Scientist: The target is a PWWP domain-containing protein from Pancrustacea: MTEGYKLGDLVWAKMKGFSPWPGRVSIPTPELKHPKKGMSVQCIYFFGTNNYAWIEEHNIKPYQEHKEQLIKSSKSAAFKEACNQIEDYIVHPEVR

The starting nanobody, numbered sequentially along its chain: QVQLQESGGGLVQAGGSLRLSCAASGSGIKLDSMGWYRQAPGKQRELVAVIFGSLTNYADSVKGRFTISRDNAKNTVYLQMDSLRPEDTAVYYCNAISYEYRPEEYWGQGTQVTVSS

In silico complex, binder last:
Amino acid sequence: MTEGYKLGDLVWAKMKGFSPWPGRVSIPTPELKHPKKGMSVQCIYFFGTNNYAWIEEHNIKPYQEHKEQLIKSSKSAAFKEACNQIEDYIVHPEVR
Amino acid sequence: QVQLQESGGGLVQAGGSLRLSCAASGSGIKLDSMGWYRQAPGKQRELVAVIFGSLTNYADSVKGRFTISRDNAKNTVYLQMDSLRPEDTAVYYCNAISYEYRPEEYWGQGTQVTVSS
């Protein structure tokens, strides 16, 4: 069913209209609904914005494998802050 | 079940301004992302602006001239278009996306904006 993503995995997640964004596979918050059986989605926590969303697996890529290319996807201050947050998280992991 | 209704389009002279509105109705579903796309005759639909929470993004061609904003109480997204140019002529479509359990995308029917030289 899933393609190997696990809770806590660091990823790039694509939302329409934005560059691929640094995130983490997470359990859903109580406000989110549970996906229907058979859906290929992962709940993603987005660094920088602190939002959660269900993202289709084909719009997700492993963080480290794609970092060299994708960290250059945007020059916006918000994107740079999000990238700083995931890099800091890698060095100083904390429970969220 | 979600319906998006655009308004505010019309004819305006180059250098002028228009404000587009898009009201969402007909559902209790949470709309996480809202935005505007446009399509000129014979061209592909392209992003103009998108808003998701506090995060915004604009096409390079409209930066500094267009501003997207959202009124959560009215469930409405706006596009303030200033310093309009003839190349801004297009049908403008409202877009919204729910990420509540998987991405679900909604489109309005579009509103014509025509900028005369």
């Amino acid at each position: 069913m899933t393609e190997g993503y696990k809770l806590g995995d660091l990823v790039w997640a694509k939302m329409k209209g934005f560059s691929p964004w640094p995130g983490r596979v997470s359990i859903p918050t109580p406000e989110l609904k549970h996906p229907k059986k058979g859906m290929s989605v992962q709940c993603i926590y987005f660094f920088g914005t602190n939002n959660y969303a269900w993202i289709e697996e084909h719009n997700i890529k492993p963080y480290q494998e794609h970092k060299e290319q994708l960290i250059k996807s945007s020059k916006s201050a918000a994107f740079k802050e999000a990238c700083n947050q995931i890099e800091d998280y890698i060095v100083h992991p904390e429970v969220r | 079940q979600v319906q998006l209704q655009e308004s505010g389009g019309g004819l305006v002279q180059a250098g002028g301004s228009l404000r587009l509105s898009c009201a969402a109705s007909g559902s209790g579903i949470k709309l996480d992302s809202m935005g505007w796309y446009r399509q000129a005759p014979g061209k592909q639909r392209e992003l103009v602006a998108v808003i998701f929470g506090s995060l915004t993004n604009y096409a390079d061609s409209v930066k500094g001239r267009f501003t997207i904003s959202r009124d959560n109480a009215k469930n409405t997204v706006y596009l303030q278009m200033d310093s309009l140019r003839p190349e801004d002529t297009a049908v403008y479509y409202c877009n919204a996306i729910s990420y509540e359990y998987r991405p679900e995308e909604y489109w309005g029917q579009g509103t014509q904006v025509t900028v005369s030289s």

Colleague: Every structure and binding effect we discuss is predicted by computation, not measured.

Scientist: Is it correct that the N57→I variant is predicted to outperform the starting design in binding the target?

Colleague: No, it is predicted to underperform badly. In the binder's CDR2, N57 hydrogen-bonds to the backbone of target G17 and rests against target F18. Isoleucine's side chain cannot make that bond, which may be why no reliable pose emerges.

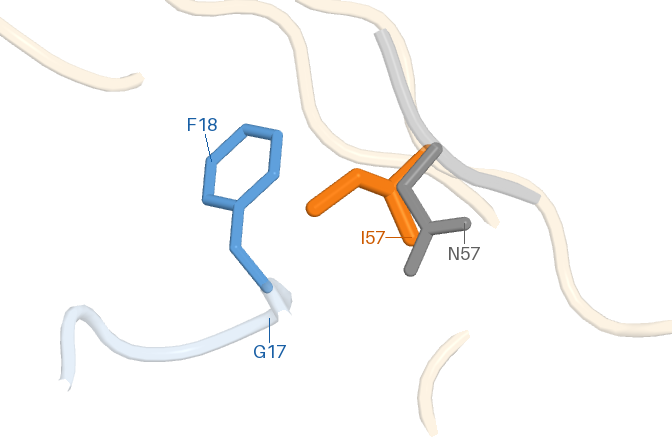
N57→I overlaid on the earlier pose near G17 and F18, with the old side chain gray, the new one orange and target residues blue. Each close-up shows one of several predicted models, with close polar atoms joined by dashes; a bond that most other predictions lack is treated as absent in the text.

Scientist: True or false: Y101→I, in CDR3, is predicted to make the nanobody a weaker binder.

Colleague: False, predicted binding barely shifts. Tyrosine lies against target K33 and M39, and isoleucine keeps both contacts while adding P35. The aromatic ring seems dispensable, but the starting design remains the current lead.

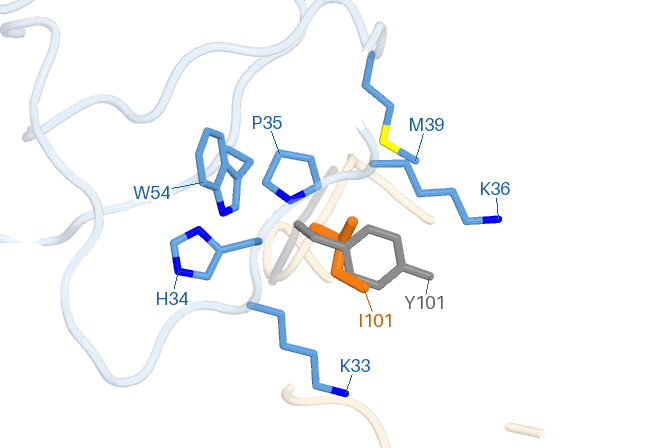
Y101→I beside target K33, P35 and M39.

Scientist: Would L55→F, in CDR2, be expected to raise or lower binding?

Colleague: Lower it, most likely. Leucine sits against target F18, W21 and T49. Phenylalanine keeps those neighbors and also reaches A78, so the contacts don't explain the predicted decline. The larger ring may simply fit less comfortably.

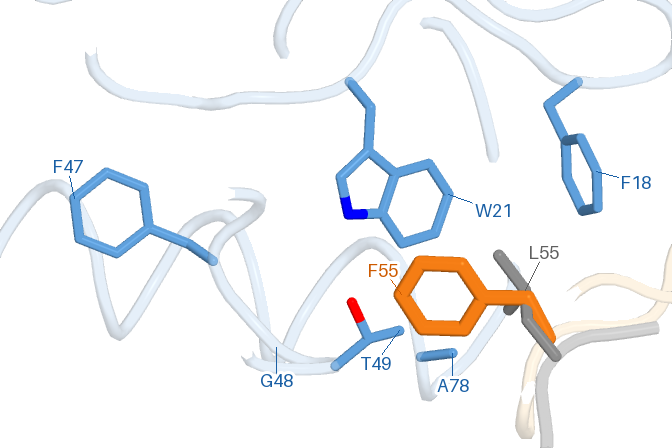
L55→F with target F18, W21, T49 and A78.

Scientist: Does Y99→L/Y101→L outperform the current lead?

Colleague: No, it is predicted to do far worse, with no dependable pose. Y99, in CDR3, contacts target M15, A53 and I55, and its backbone pairs with that of W54 in a target strand. Since position 101 tolerates isoleucine, I suspect the loss of Y99, though this pair cannot separate the two mutations.

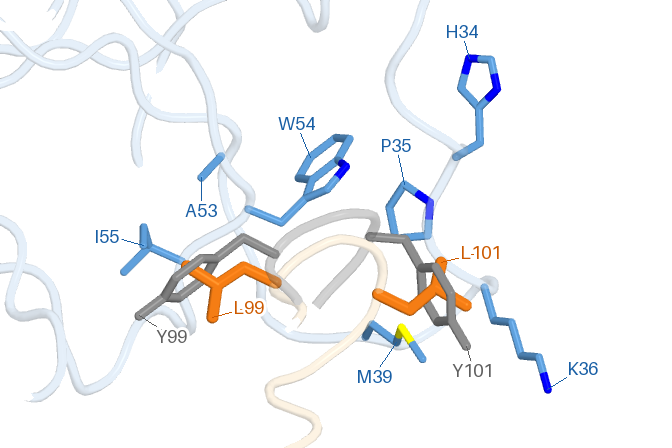
Y99→L/Y101→L near target M39, A53, W54 and I55.

Scientist: True or false: E105→R weakens predicted binding.

Colleague: True, predicted binding becomes much weaker, and the complex cannot be modelled with confidence. E105, in CDR3, forms a salt bridge with target K16, which also touches binder Y37, I97 and W107. Arginine probably turns that attraction into repulsion.

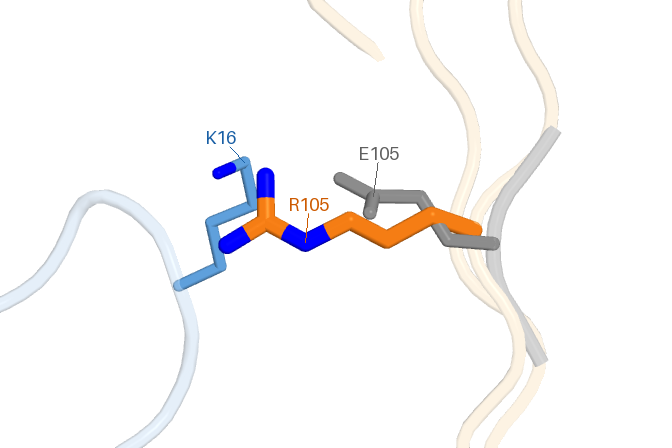
E105→R overlaid on the earlier pose beside target K16.

Scientist: Is R102→S predicted to raise or lower binding relative to the current lead?

Colleague: Neither, it would likely leave predicted binding unchanged. Both side chains touch target M39 from CDR3, although binder Y101 loses its own M39 contact in the variant. Arginine's length and charge appear to contribute little, and the lead stays the same.

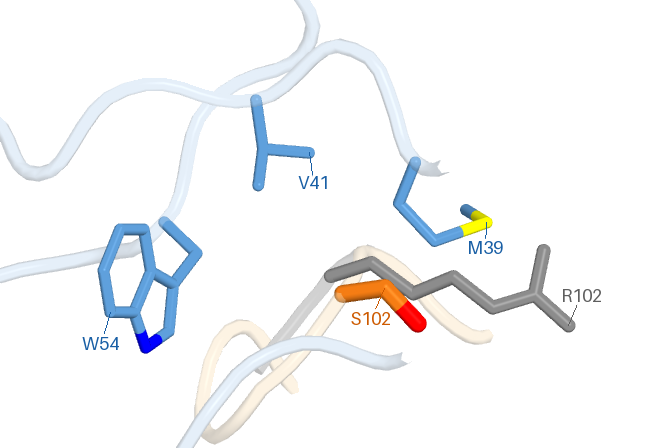
R102→S near target M39, V41 and W54.

Scientist: Is it correct that E104→K outperforms the current lead?

Colleague: No, computed performance is on par, so it isn't kept. Neither residue makes a lasting target contact from this CDR3 position, which probably explains why reversing the charge matters so little. Binder Y101 again loses touch with target M39.

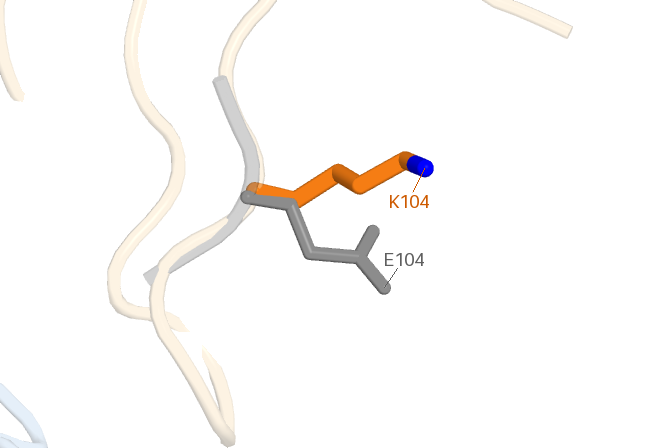
E104→K, with no target residue close enough to draw.

Scientist: True or false: F52→D/Y101→Q is expected to make a weaker binder.

Colleague: True, it is predicted to be much weaker, with no trustworthy pose. F52, in CDR2, lies against target M15, F18 and N51. Putting a charge against that largely nonpolar patch is plausibly costly, but glutamine may also disturb the contacts Y101 makes with target K33 and M39.

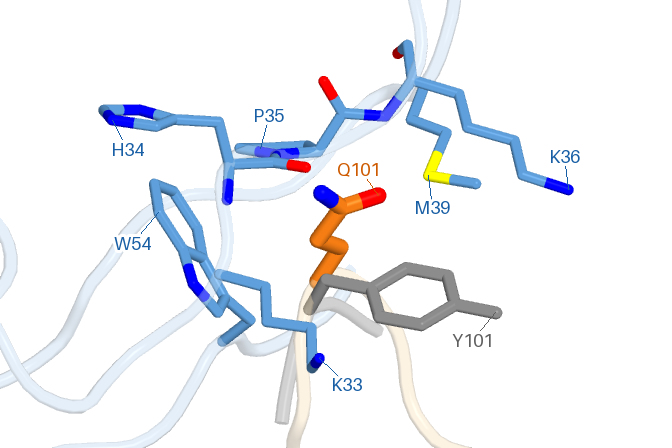
The Y101→Q mutation of this pair, overlaid on the earlier pose near target K33 and M39.

Scientist: Would N57→R be expected to raise or lower binding?

Colleague: Lower it, most likely, and its pose is uncertain. Arginine can donate hydrogen bonds, but it may be too long to replace asparagine's bond to the target's G17 backbone. Polarity alone doesn't seem to be enough.

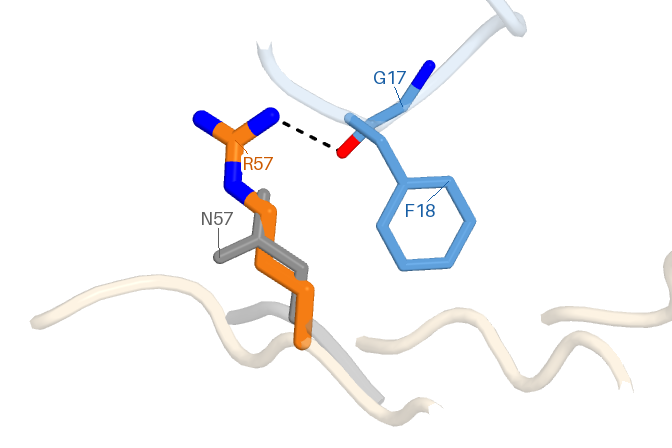
N57→R beside target G17 and F18.

Scientist: Does E100→L, in CDR3, outperform the current lead?

Colleague: Yes, it is predicted to bind better and becomes the current lead. Glutamate touches target K33 and hydrogen-bonds to K33 and W54 through its backbone, so those bonds don't need the acid. Leucine keeps all of this and adds contact with target L32, a hydrophobic pairing that probably explains the gain.

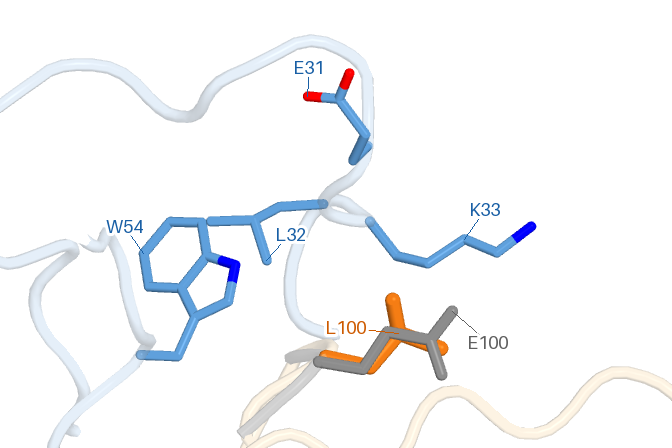
E100→L with target L32, K33 and W54.

Scientist: True or false: adding Y99→V weakens computed binding.

Colleague: True, predicted binding falls sharply, and no convincing pose remains. This time the mutation at 99 stands alone. Valine is probably too small to cover target M15, A53 and I55 as tyrosine does, and the backbone pairing with W54 may depend on that support.

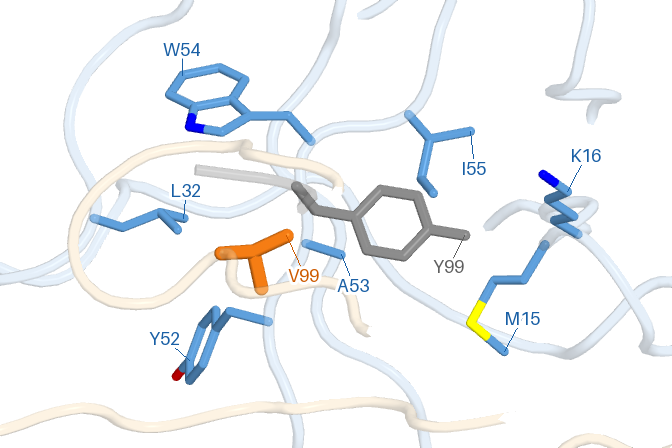
Y99→V near target M15, A53, W54 and I55.

Scientist: Relative to the current lead, would F52→L be expected to raise or lower binding?

Colleague: Raise it, most likely, so it joins L100 in the current lead. Leucine keeps target M15 and F18 but gives up N51. Elsewhere, binder Y99 gains a hydrogen bond to the backbone of target K16, while binder W107 loses contact with that lysine. The smaller hydrophobic side chain may let the interface settle more favorably.

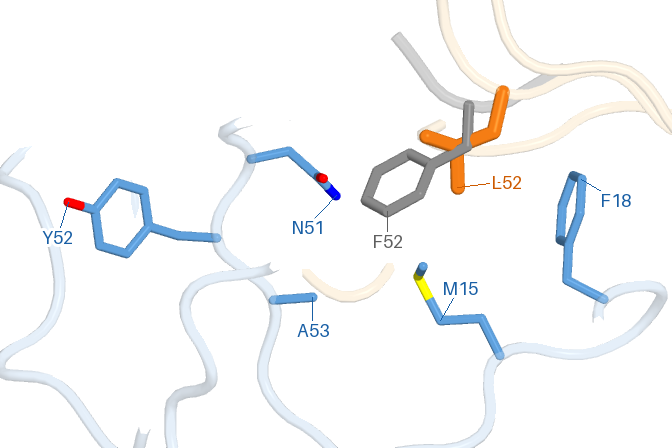
F52→L with target M15, F18 and N51.

Scientist: Is it correct that L52→V/Y99→D outperforms the current lead?

Colleague: No, it is predicted to fall far short, without a reliable pose. Aspartate replaces Y99's ring with a charge beside nonpolar target residues, and probably forfeits the new bond to K16. Valine may also be too short for target M15 and F18, but their separate effects are unknown.

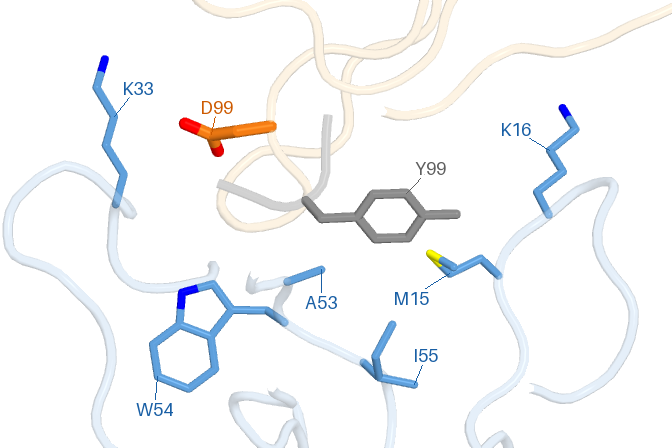
The Y99→D mutation of this pair near target M15, K16, A53 and I55.

Scientist: True or false: N57→L is predicted to make a weaker binder.

Colleague: True, it is computed to be much weaker, again with no settled pose. Leucine is close to asparagine in size and shape, which points to the missing hydrogen bond with target G17 as the problem.

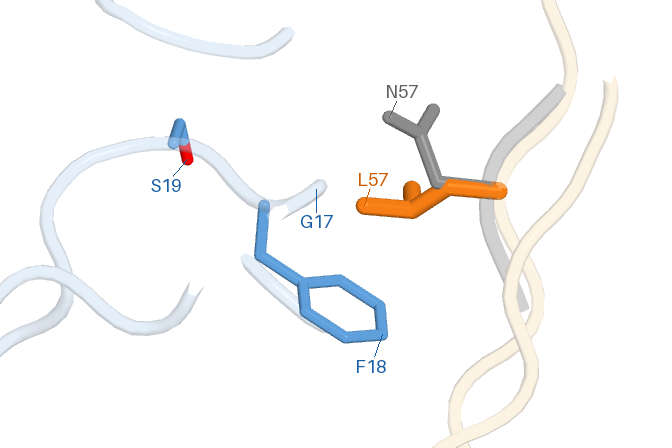
N57→L overlaid on the earlier pose near target G17, F18 and S19.

Scientist: And is N57→H predicted to raise or lower binding?

Colleague: Lower it, most likely. Histidine still rests against target F18 but loses the bond to G17. Both polar replacements fare less badly than the nonpolar ones, yet asparagine seems to have the best reach and geometry.

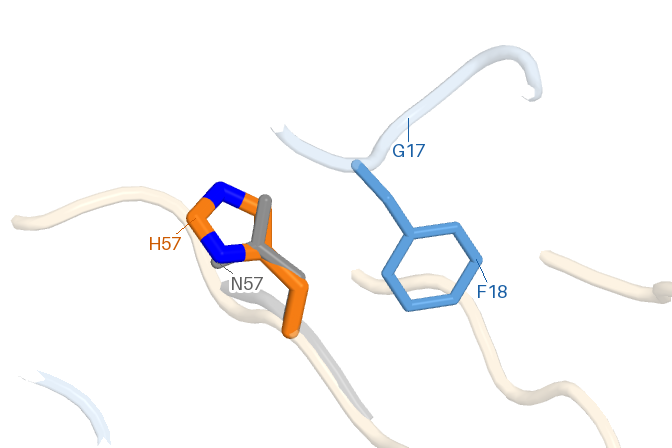
N57→H beside target G17 and F18.

Scientist: Does I51→V/R102→G outperform the current lead?

Colleague: Yes, it is predicted to bind better, and both mutations enter the current lead. Position 51, in CDR2, only grazes target F18 before and after. Glycine trades arginine's M39 contact for glancing approaches to target P35, K36, M39, V41 and W54. Binder E104, previously uninvolved, now forms a salt bridge with target K36, though L100 loses its bond to W54. Glycine may let CDR3 rearrange, but neither mutation can take sole credit.

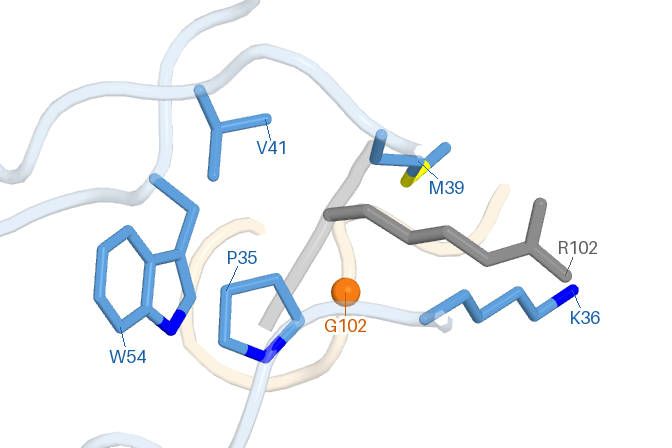
The R102→G mutation of this pair near target P35, K36, M39, V41 and W54.

Scientist: True or false: V50→T/L52→F weakens modelled binding.

Colleague: True, predicted binding becomes much weaker. In CDR2, threonine keeps valine's contacts with target G17 and F18, and phenylalanine regains N51. Binder L100 and Y101 even gain backbone hydrogen bonds, but Y99 loses its bond to target K16. Undoing the favorable L52 probably hurts, and so might a hydroxyl beside F18, though the contacts don't explain so large a drop.

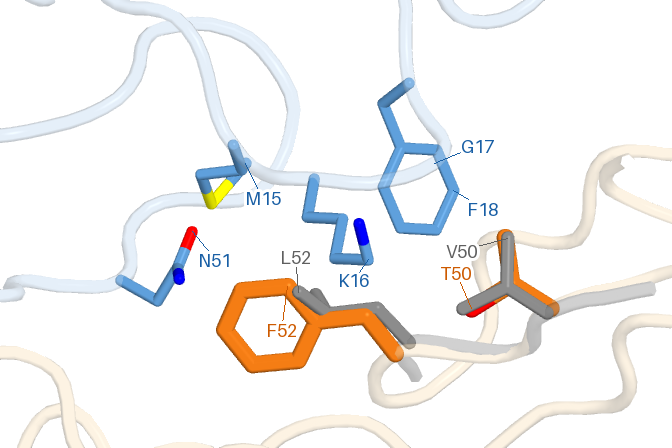
V50→T/L52→F with target M15, K16, G17, F18 and N51.

Scientist: Would G102→W be expected to raise or lower binding?

Colleague: Lower it, most likely. Tryptophan makes firmer contact with target M39, but the salt bridge between binder E104 and target K36 disappears. That bridge is also absent with arginine or serine at 102, suggesting that glycine permits the loop shape it requires.

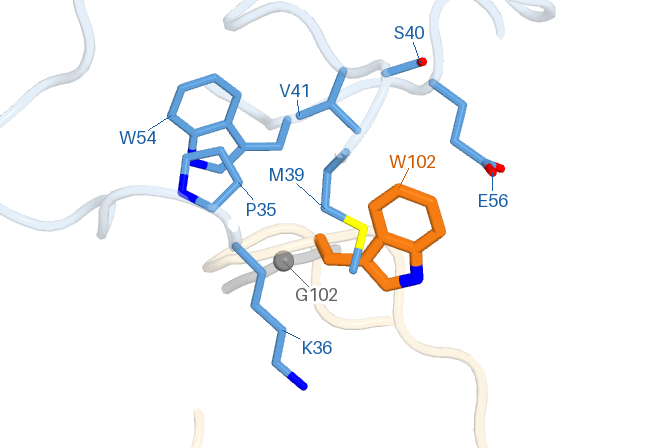
G102→W near target K36, M39, V41 and W54.

Scientist: Which design is best overall?

Colleague: The one carrying I51→V/F52→L/E100→L/R102→G. It is predicted to bind far better than the starting design, with a confidently modelled interface.

Its sequence is: QVQLQESGGGLVQAGGSLRLSCAASGSGIKLDSMGWYRQAPGKQRELVAVVLGSLTNYADSVKGRFTISRDNAKNTVYLQMDSLRPEDTAVYYCNAISYLYGPEEYWGQGTQVTVSS

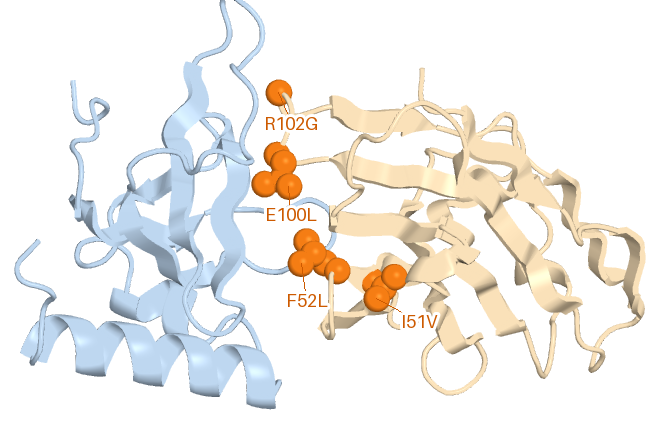
The final complex, with the target pale blue, the binder pale orange and the mutated side chains as orange spheres.

Scientist: So what does this target want from a binder?

Colleague: In CDR2, the predictions favor moderately sized hydrophobic side chains around target F18, namely V50, L52 and L55, with N57 bonding to the target's G17 backbone. In CDR3, they favor Y99 against target M15, A53 and I55, L100 against L32, and backbone pairing from those two positions to W54 and K33. Acidic E105 meets target K16, and with glycine at 102, E104 reaches target K36. Position 101 appears more forgiving, accepting isoleucine.

They disfavor replacing N57, shrinking Y99, putting a positive charge at 105, or placing larger aromatic rings at 52, 55 or 102, even where those add contacts.